Binder recognition of a ribosomal protein S18-alanine N-acetyltransferase

The site on this Hyphomicrobiales acetyltransferase poses a problem of mixed chemistry. Its strands set glutamates and arginines among valines, a methionine and a phenylalanine, and a neighboring helix offers small alanines. A binder must cover the nonpolar patches while accommodating charges of both signs.

Target sequence: MTFWWFWAPPPVVEEATAEDLDRLAEIHARSFDGVWSSEELAALRAQTGVVILLARRANALGSRNPLGFVILRAVADEAEILTLAVDPRQRGRGIGVQLMRAAMSRLYAERTKMLFLEVDEANEPALRLYRGLGFRKVGERRGYYQAGDGGGGALVMRADLA

The starting binder has 65 residues, with two helices joined by a loop: MKEELEKLLKEVKKSYKKQLKAAQKILKALDPDSEAYLKIRNAARDLTNAYEKFREKMKKLIAAL

Here is the predicted structure of the unmutated complex.
Amino acid sequence: MTFWWFWAPPPVVEEATAEDLDRLAEIHARSFDGVWSSEELAALRAQTGVVILLARRANALGSRNPLGFVILRAVADEAEILTLAVDPRQRGRGIGVQLMRAAMSRLYAERTKMLFLEVDEANEPALRLYRGLGFRKVGERRGYYQAGDGGGGALVMRADLA
Amino acid sequence: MKEELEKLLKEVKKSYKKQLKAAQKILKALDPDSEAYLKIRNAARDLTNAYEKFREKMKKLIAAL
């Protein structure tokens, strides 16, 4: 199993098109209790500075369905990760890291200097992932508006790309 | 009515962009590791989120007319 993938290229990361959004909504529904519909993903994609990157199998003989996606929003020389979702059936394959590295590489090429994200302070797997990519805590957001979504604080983390 | 709502959306977009640009100018003058930087950056992010929510709701309303 794991041996054969050394002879095949890893998944590729590319920008999502409108035709991908239904399948991205399915991944989101499998990953989270709150569901972003295909229409909501389209609305996000239409925002100024927003890009959706997805991972899919490189080989044309396999499924073309996305394995995961990341949404980023760039404004001036800063950007933010709005969400990162990997199909739960595809976890353990480094897809989250691959998506984040592709997002960071794209943002660096576009002259973004700082990348921010918010993450639940209790989400240890995500914290480990982001720390491994060079993110560090720069603050917290205690959200009155976050009441009902875990009640605790979110960490604000930053990676310097330049 | 539709035309008036589209005009309102255009004016709100103009105001939002002006405010965002002012915040970005202040951020450029601050130390990125300072507490003031993070507070102003967070306020600018909140402004952007509020504007995008308003824009989405207005576009849906206009499309329904």

All structures and binding outcomes here are computed, and none has been tested by experiment. Changes are always made in the binder, and each trial builds on the current lead, the best design so far.

Trial 1. The modeled complex suggests that E56→D greatly loosens binding relative to the starting design. The binder's E56, in helix 2, rests against the target's A43. Aspartate keeps the charge but is one methylene shorter, and the variant has no reliable docked position. Reach may matter here, although one small contact hardly explains so large a loss. The change is dropped.

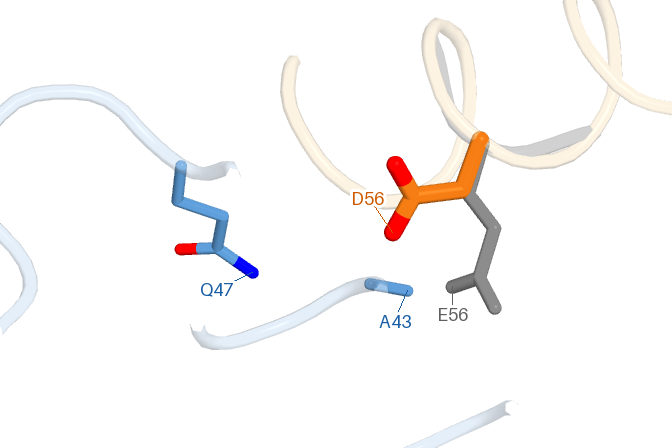
E56→D near the target's A43 and Q47, with the variant laid onto the earlier design's pose, the old side chain in gray, the new in orange and target residues in blue. The close-ups each come from a single predicted structure, whose polar contacts are dashed; a bond that most other predictions lack is treated as absent in the text.

Trial 2. With N42→M and K53→N, the predicted bond with the target is about as strong as in the current lead. In helix 2, methionine lies against the target's R141, which asparagine only grazes, while position 53 has no lasting contact in either form. The binder's R41 also gains a salt bridge to the target's E78. These additions bring no net benefit, and neither change is kept.

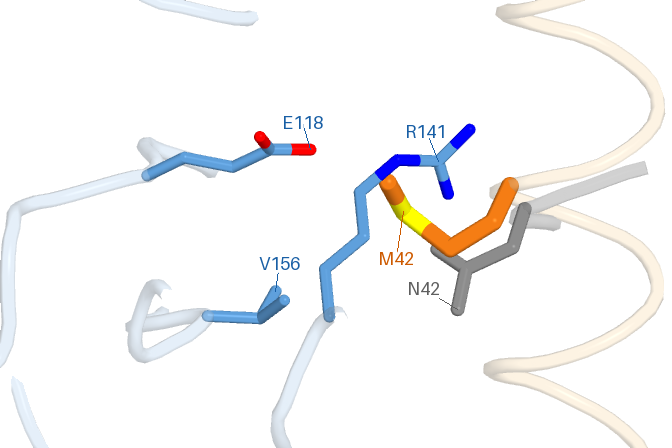
N42→M beside the target's E118, R141 and V156.

Trial 3. Predicted binding is severely impaired by R41→Q. The binder's R41, in helix 2, lies against the target's F116, and with glutamine the complex cannot be modeled with confidence. Arginine's long chain and flat guanidinium group suit an aromatic neighbor, and a smaller amide probably covers it less well. Arginine stays.

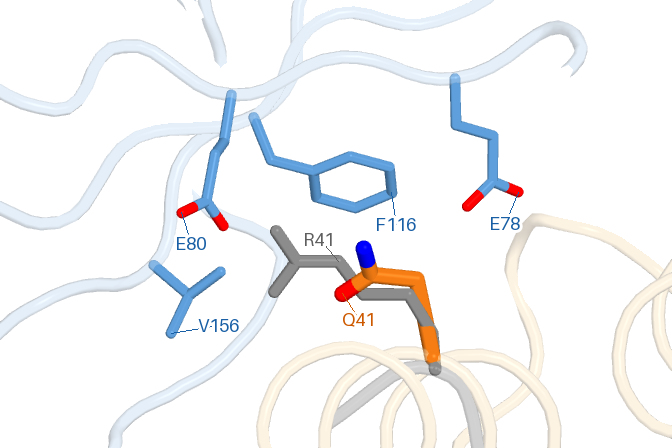
R41→Q among the target's E78, E80, F116 and V156.

Trial 4. Once Q24→K and T48→Q are introduced, the design is predicted to bind more weakly. In helix 1, Q24 sits against the target's A76, whereas lysine merely brushes V75 and A76. In helix 2, Q48 makes fuller contact with the target's R73 than threonine does, and the binder's R41 pairs with E78. Poorer packing at position 24 may outweigh these gains, but the changes are not separated. Both are discarded.

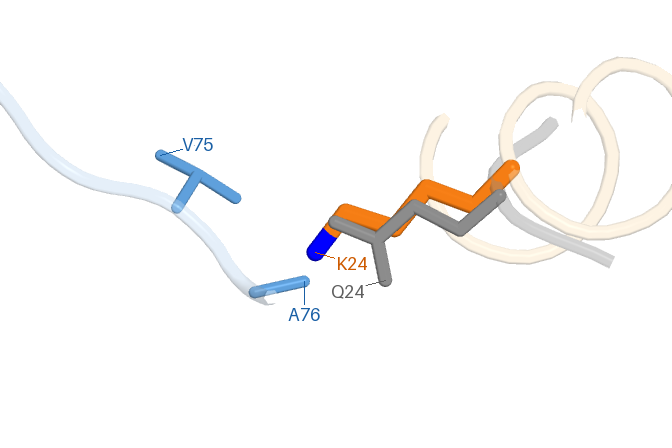
Q24→K beside the target's V75 and A76.

Trial 5. With R41→F, the complex is expected to be about as stable as before. Phenylalanine preserves the contact with the target's F116 and also lies against E78, while the binder's R45 is no longer close to the like charge of the target's R73. Position 41 thus appears to need a large, flat group more than a positive charge. The current lead is unchanged.

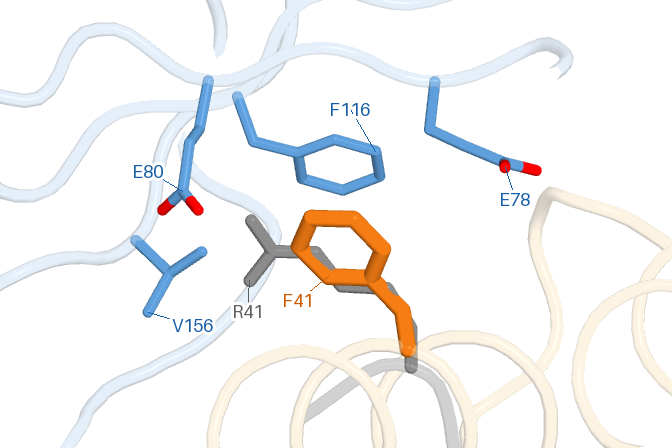
R41→F among the target's E78, E80, F116 and V156.

Trial 6. Modeling suggests that L27→K with D33→S leaves binding essentially unchanged. In helix 1, lysine turns a glancing contact with the target's E78 into a salt bridge, and the binder's R41 pairs with E118. In the loop, however, serine forfeits the salt bridges from D33 to the target's R136 and R158. Gain and loss plausibly cancel, and the pair is not adopted.

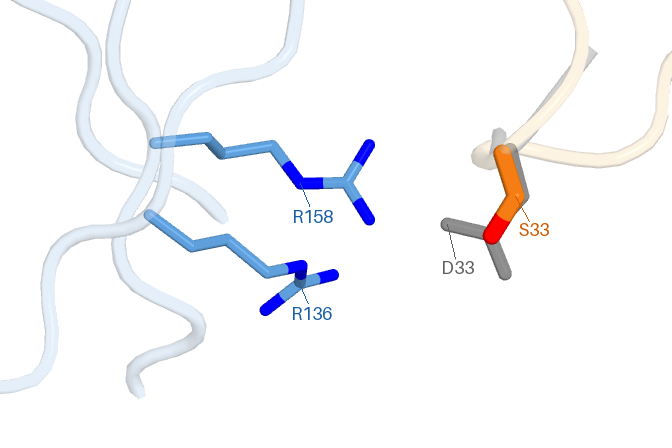
D33→S beside the target's R136 and R158.

Trial 7. In the variant with R45→I, D46→E and K60→R, all in helix 2, the predicted association is weaker than in the current lead. Isoleucine cannot reproduce the salt bridges from R45 to the target's E80 and E118. The other changes conserve charge, yet position 46 loses its bridge to the target's R141 and position 60 its bridge to E39. The binder's L38 also leaves V138, although R41 gains E78. Lost ion pairs are a likely cause, with no single change identifiable as responsible. None is kept.

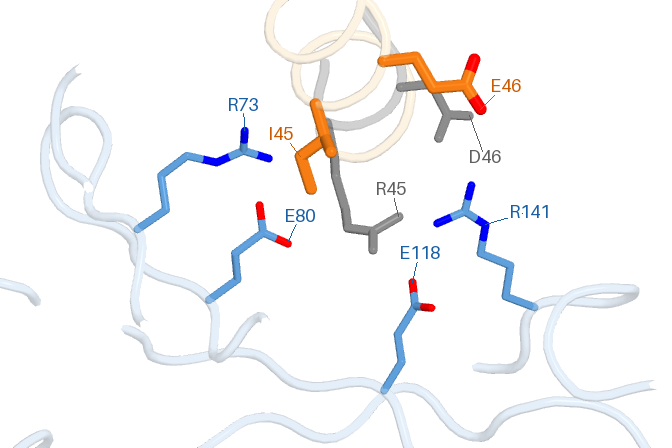
R45→I and D46→E among the target's R73, E80, E118 and R141.

Trial 8. Computed binding is greatly impaired by R41→L. Where arginine lies on the target's F116, leucine yields no dependable binding mode. Since phenylalanine is tolerated, nonpolar character alone seems insufficient: leucine's short, branched chain lacks the reach and flat face of the other two. The change is rejected.

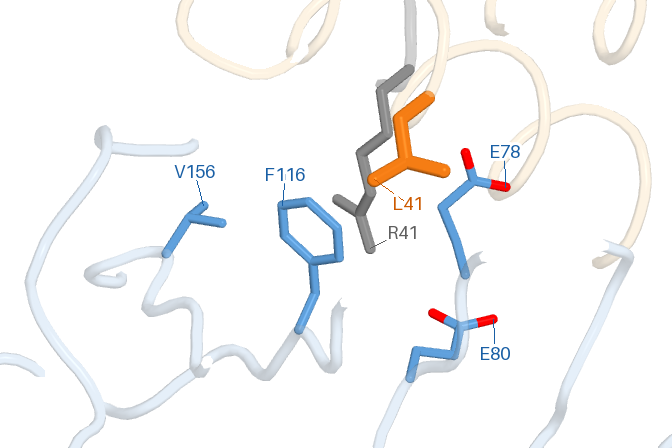
R41→L among the target's E78, E80, F116 and V156.

Trial 9. Once L20→V and L38→V are introduced, the design becomes a weaker binder in the model. Position 20, in helix 1, loses its faint contact with the target's V75, while position 38, in helix 2, still meets V138. Valine is shorter than leucine and less favorable in helices, so either packing or helix stability could suffer. Both leucines remain.

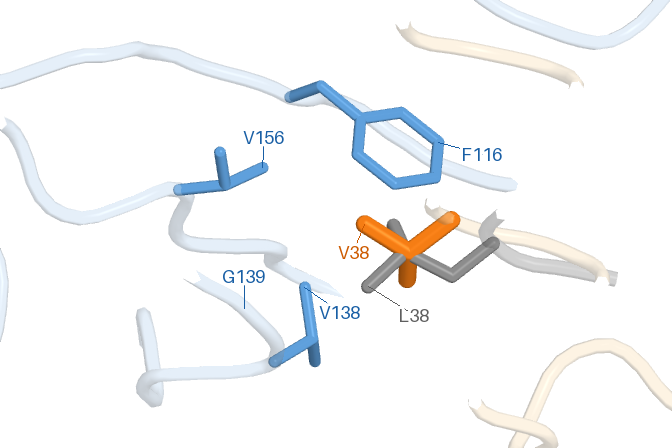
L38→V near the target's F116, V138, G139 and V156.

Trial 10. If the binder acquires R45→E, the complex is expected to be far less stable. R45 bridges the target's E80 and E118, despite lying near the positive R73 and R141. The glutamate variant finds no convincing pose, probably because reversing the charge turns two attractions into repulsions. Arginine is retained.

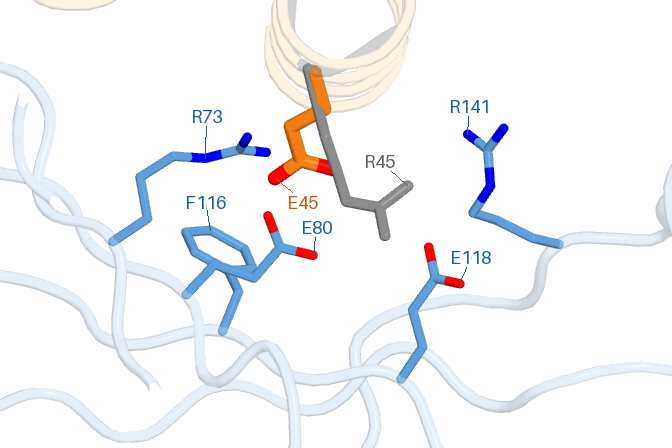
R45→E, with the variant laid onto the earlier design's pose, among the target's R73, E80, F116, E118 and R141.

Trial 11. The modeled complex suggests that L27→K alone tightens binding. Leucine scarcely reaches the target's E78, whereas the long, positive lysine forms a salt bridge with it, and the binder's R41 again pairs with E118. Comparison with trial 6 implies that D33→S cancels this benefit there, and so that the loop aspartate is valuable. This variant becomes the current lead.

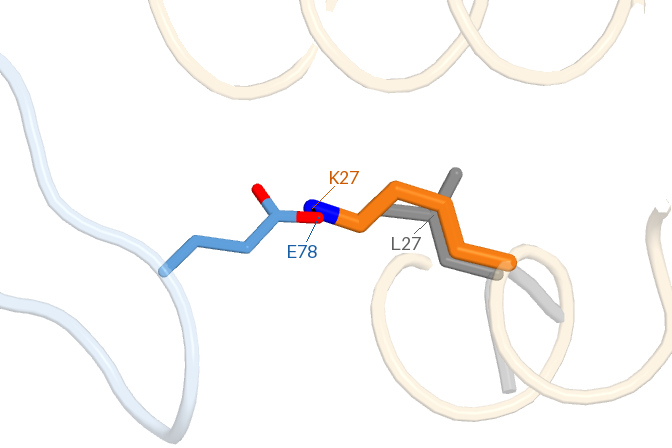
L27→K beside the target's E78.

Trial 12. With N42→F and R55→K, the predicted bond with the target is stronger than in the current lead. Phenylalanine keeps the contact with the target's R141 and extends to V156, a suitable pair of neighbors for an aromatic ring. Further along helix 2, K55 exchanges arginine's slight contact with the target's A46 for a hydrogen bond to the target's T48. The binder's R41 trades E118 for a salt bridge to E78 and a hydrogen bond to the A79 backbone, and R45 is no longer near R73. The credit cannot be divided, and both changes are carried forward.

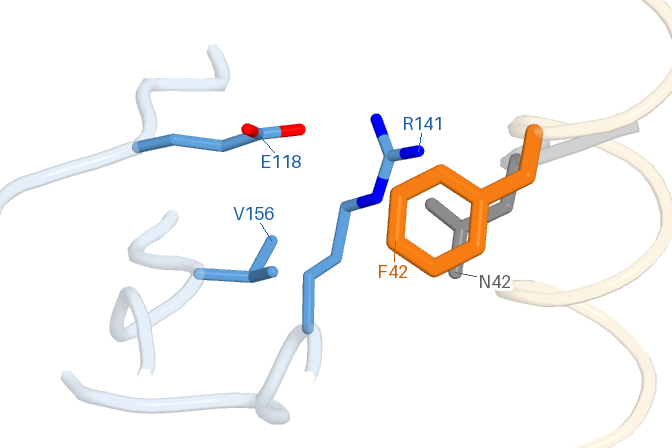
N42→F beside the target's E118, R141 and V156.

Trial 13. Predicted binding is about the same after S15→D and T48→I. Position 15, in helix 1, makes no persistent contact with the target either way. Isoleucine at position 48 lies against the target's R73 and V75, where threonine only skims R73. The added nonpolar contact yields no evident advantage in this pairing, and the current lead stands.

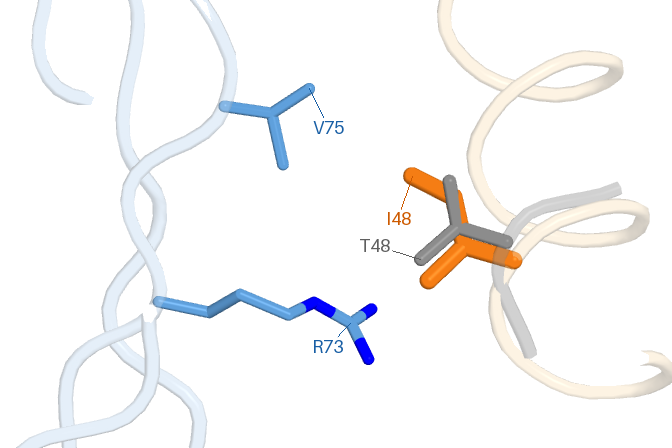
T48→I beside the target's R73 and V75.

Trial 14. Once L38→V and E52→W are introduced, the design is predicted to bind far more weakly. Valine keeps the target's V138 but exchanges F116 for V156. In helix 2, tryptophan still meets the target's Q47 but loses glutamate's hydrogen bond to the backbone of the target's T48. Elsewhere, the binder's L20 leaves V75, R45 approaches R73 again, and E56 settles on A43. Either change could be responsible for the decline, and both are dropped.

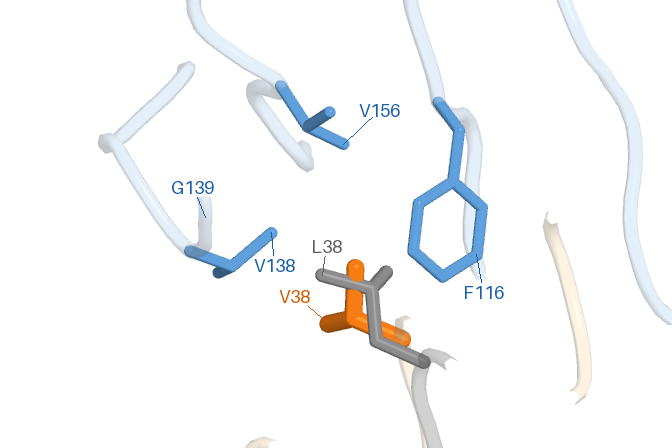
L38→V near the target's F116, V138, G139 and V156.

Trial 15. With K27→L, N49→D and E52→W, the complex is expected to be less stable. Leucine gives up the salt bridge to the target's E78, undoing the change from trial 11. Tryptophan again loses the backbone hydrogen bond, and the binder's R45 nears the target's R73. In helix 2, D49 converts asparagine's hydrogen bond with R73 into a salt bridge, but any benefit is apparently outweighed. None of the three is kept.

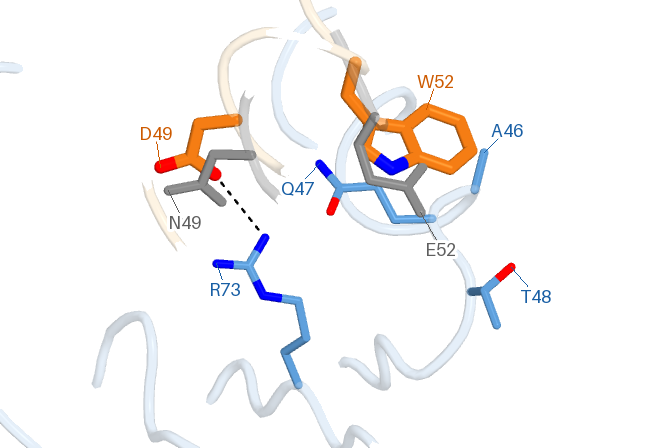
E52→W and N49→D near the target's A46, Q47, T48 and R73.

Trial 16. Modeling suggests that R45→Y greatly loosens binding. Tyrosine still lies against the target's E80 and removes the like charge near R141, but it forms neither salt bridge, to E80 or to E118. Taken with the isoleucine and glutamate variants, this points to a need for positive charge that bulk cannot satisfy. The change is rejected.

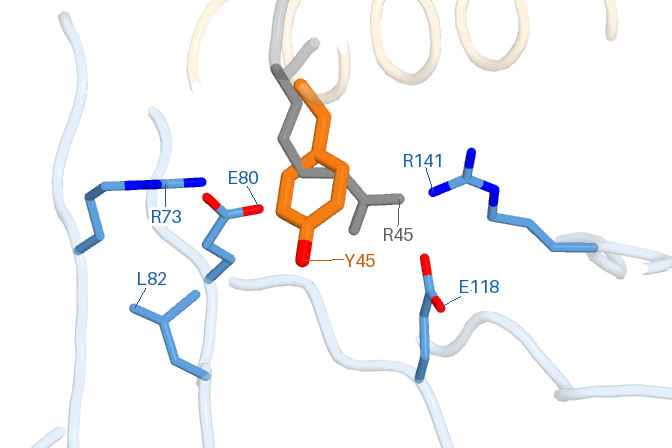
R45→Y among the target's R73, E80, L82, E118 and R141.

Trial 17. In the Y37→I variant, the computed association is much weaker than in the current lead. Y37, early in helix 2, lies against the target's E78 and M114 and hydrogen-bonds to E78. Isoleucine holds no stable contact, presumably because it lacks both the ring's reach and the hydroxyl. Tyrosine stays.

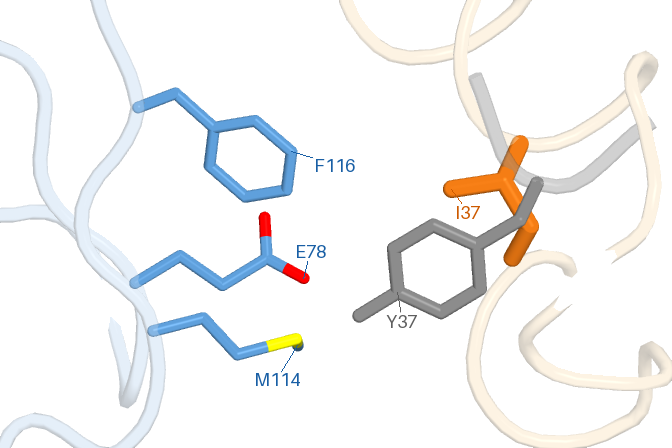
Y37→I near the target's E78, M114 and F116.

Trial 18. Predicted binding is improved by R41→Y, T48→I and E56→Y together. Y41 gives up arginine's salt bridge to the target's E78 and its bond to the A79 backbone, but lies against E78 and F116 and hydrogen-bonds to E80. I48 covers the target's R73 and V75. Y56 spreads over the target's A43 and A46, where glutamate only brushes A43. Broader packing plausibly explains the gain, although no change is tested alone. All three are kept.

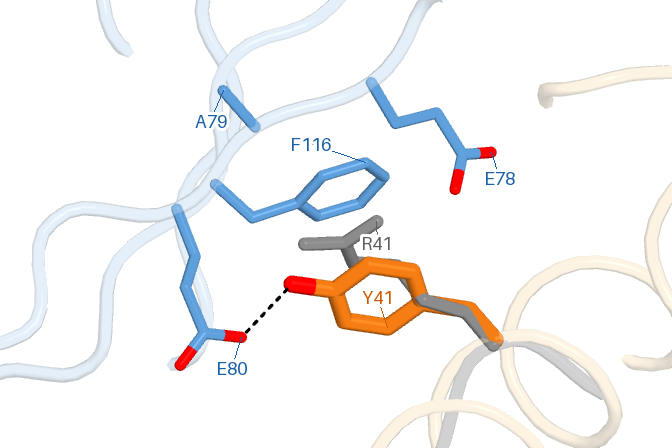
R41→Y among the target's E78, A79, E80 and F116.

The best design overall is that of trial 18, which carries L27→K, R41→Y, N42→F, T48→I, R55→K and E56→Y. Its interface is modeled with confidence, and it is predicted to bind far better than the starting design.

Final sequence: MKEELEKLLKEVKKSYKKQLKAAQKIKKALDPDSEAYLKIYFAARDLINAYEKFKYKMKKLIAAL

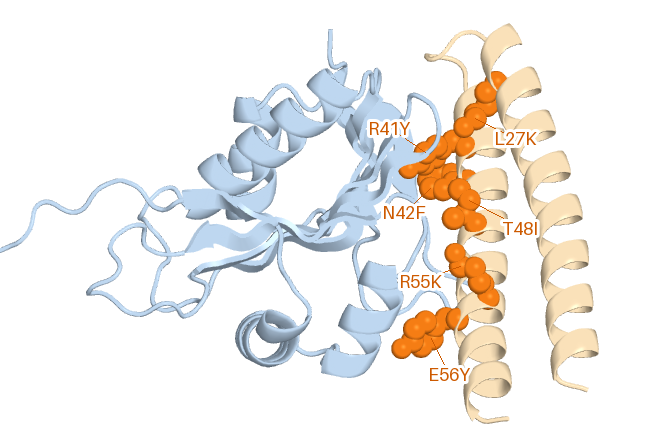
The whole final complex, with the target in pale blue, the binder in pale orange and side chains that differ from the start as orange spheres.

For this target, the predictions favor large, flat side chains anchored by matched charges. The clearest preferences are at binder positions 37, 41 and 45: tyrosine against the target's E78 and M114, an aromatic ring or arginine over F116, and arginine pairing with E80 and E118. The binder's K27 and D33 add salt bridges to the target's E78 and to R136 and R158, respectively.

Support for other positions comes from combined changes and is less certain. On the binder, it favors F42 over the target's R141 and V156, I48 over R73 and V75, Y56 over the helical alanines, and E52 and K55 hydrogen-bonding to the target's T48. It also favors retaining the binder's L20, Q24, L38, D46 and K60.

The predictions disfavor isoleucine at position 37, glutamine or leucine at 41, loss of positive charge at 45 and aspartate at 56. Valine at 38 and tryptophan at 52 appear only in combinations predicted to weaken binding. Even a change that conserves charge or nonpolar character calls for caution, because this surface appears sensitive to length and shape as well.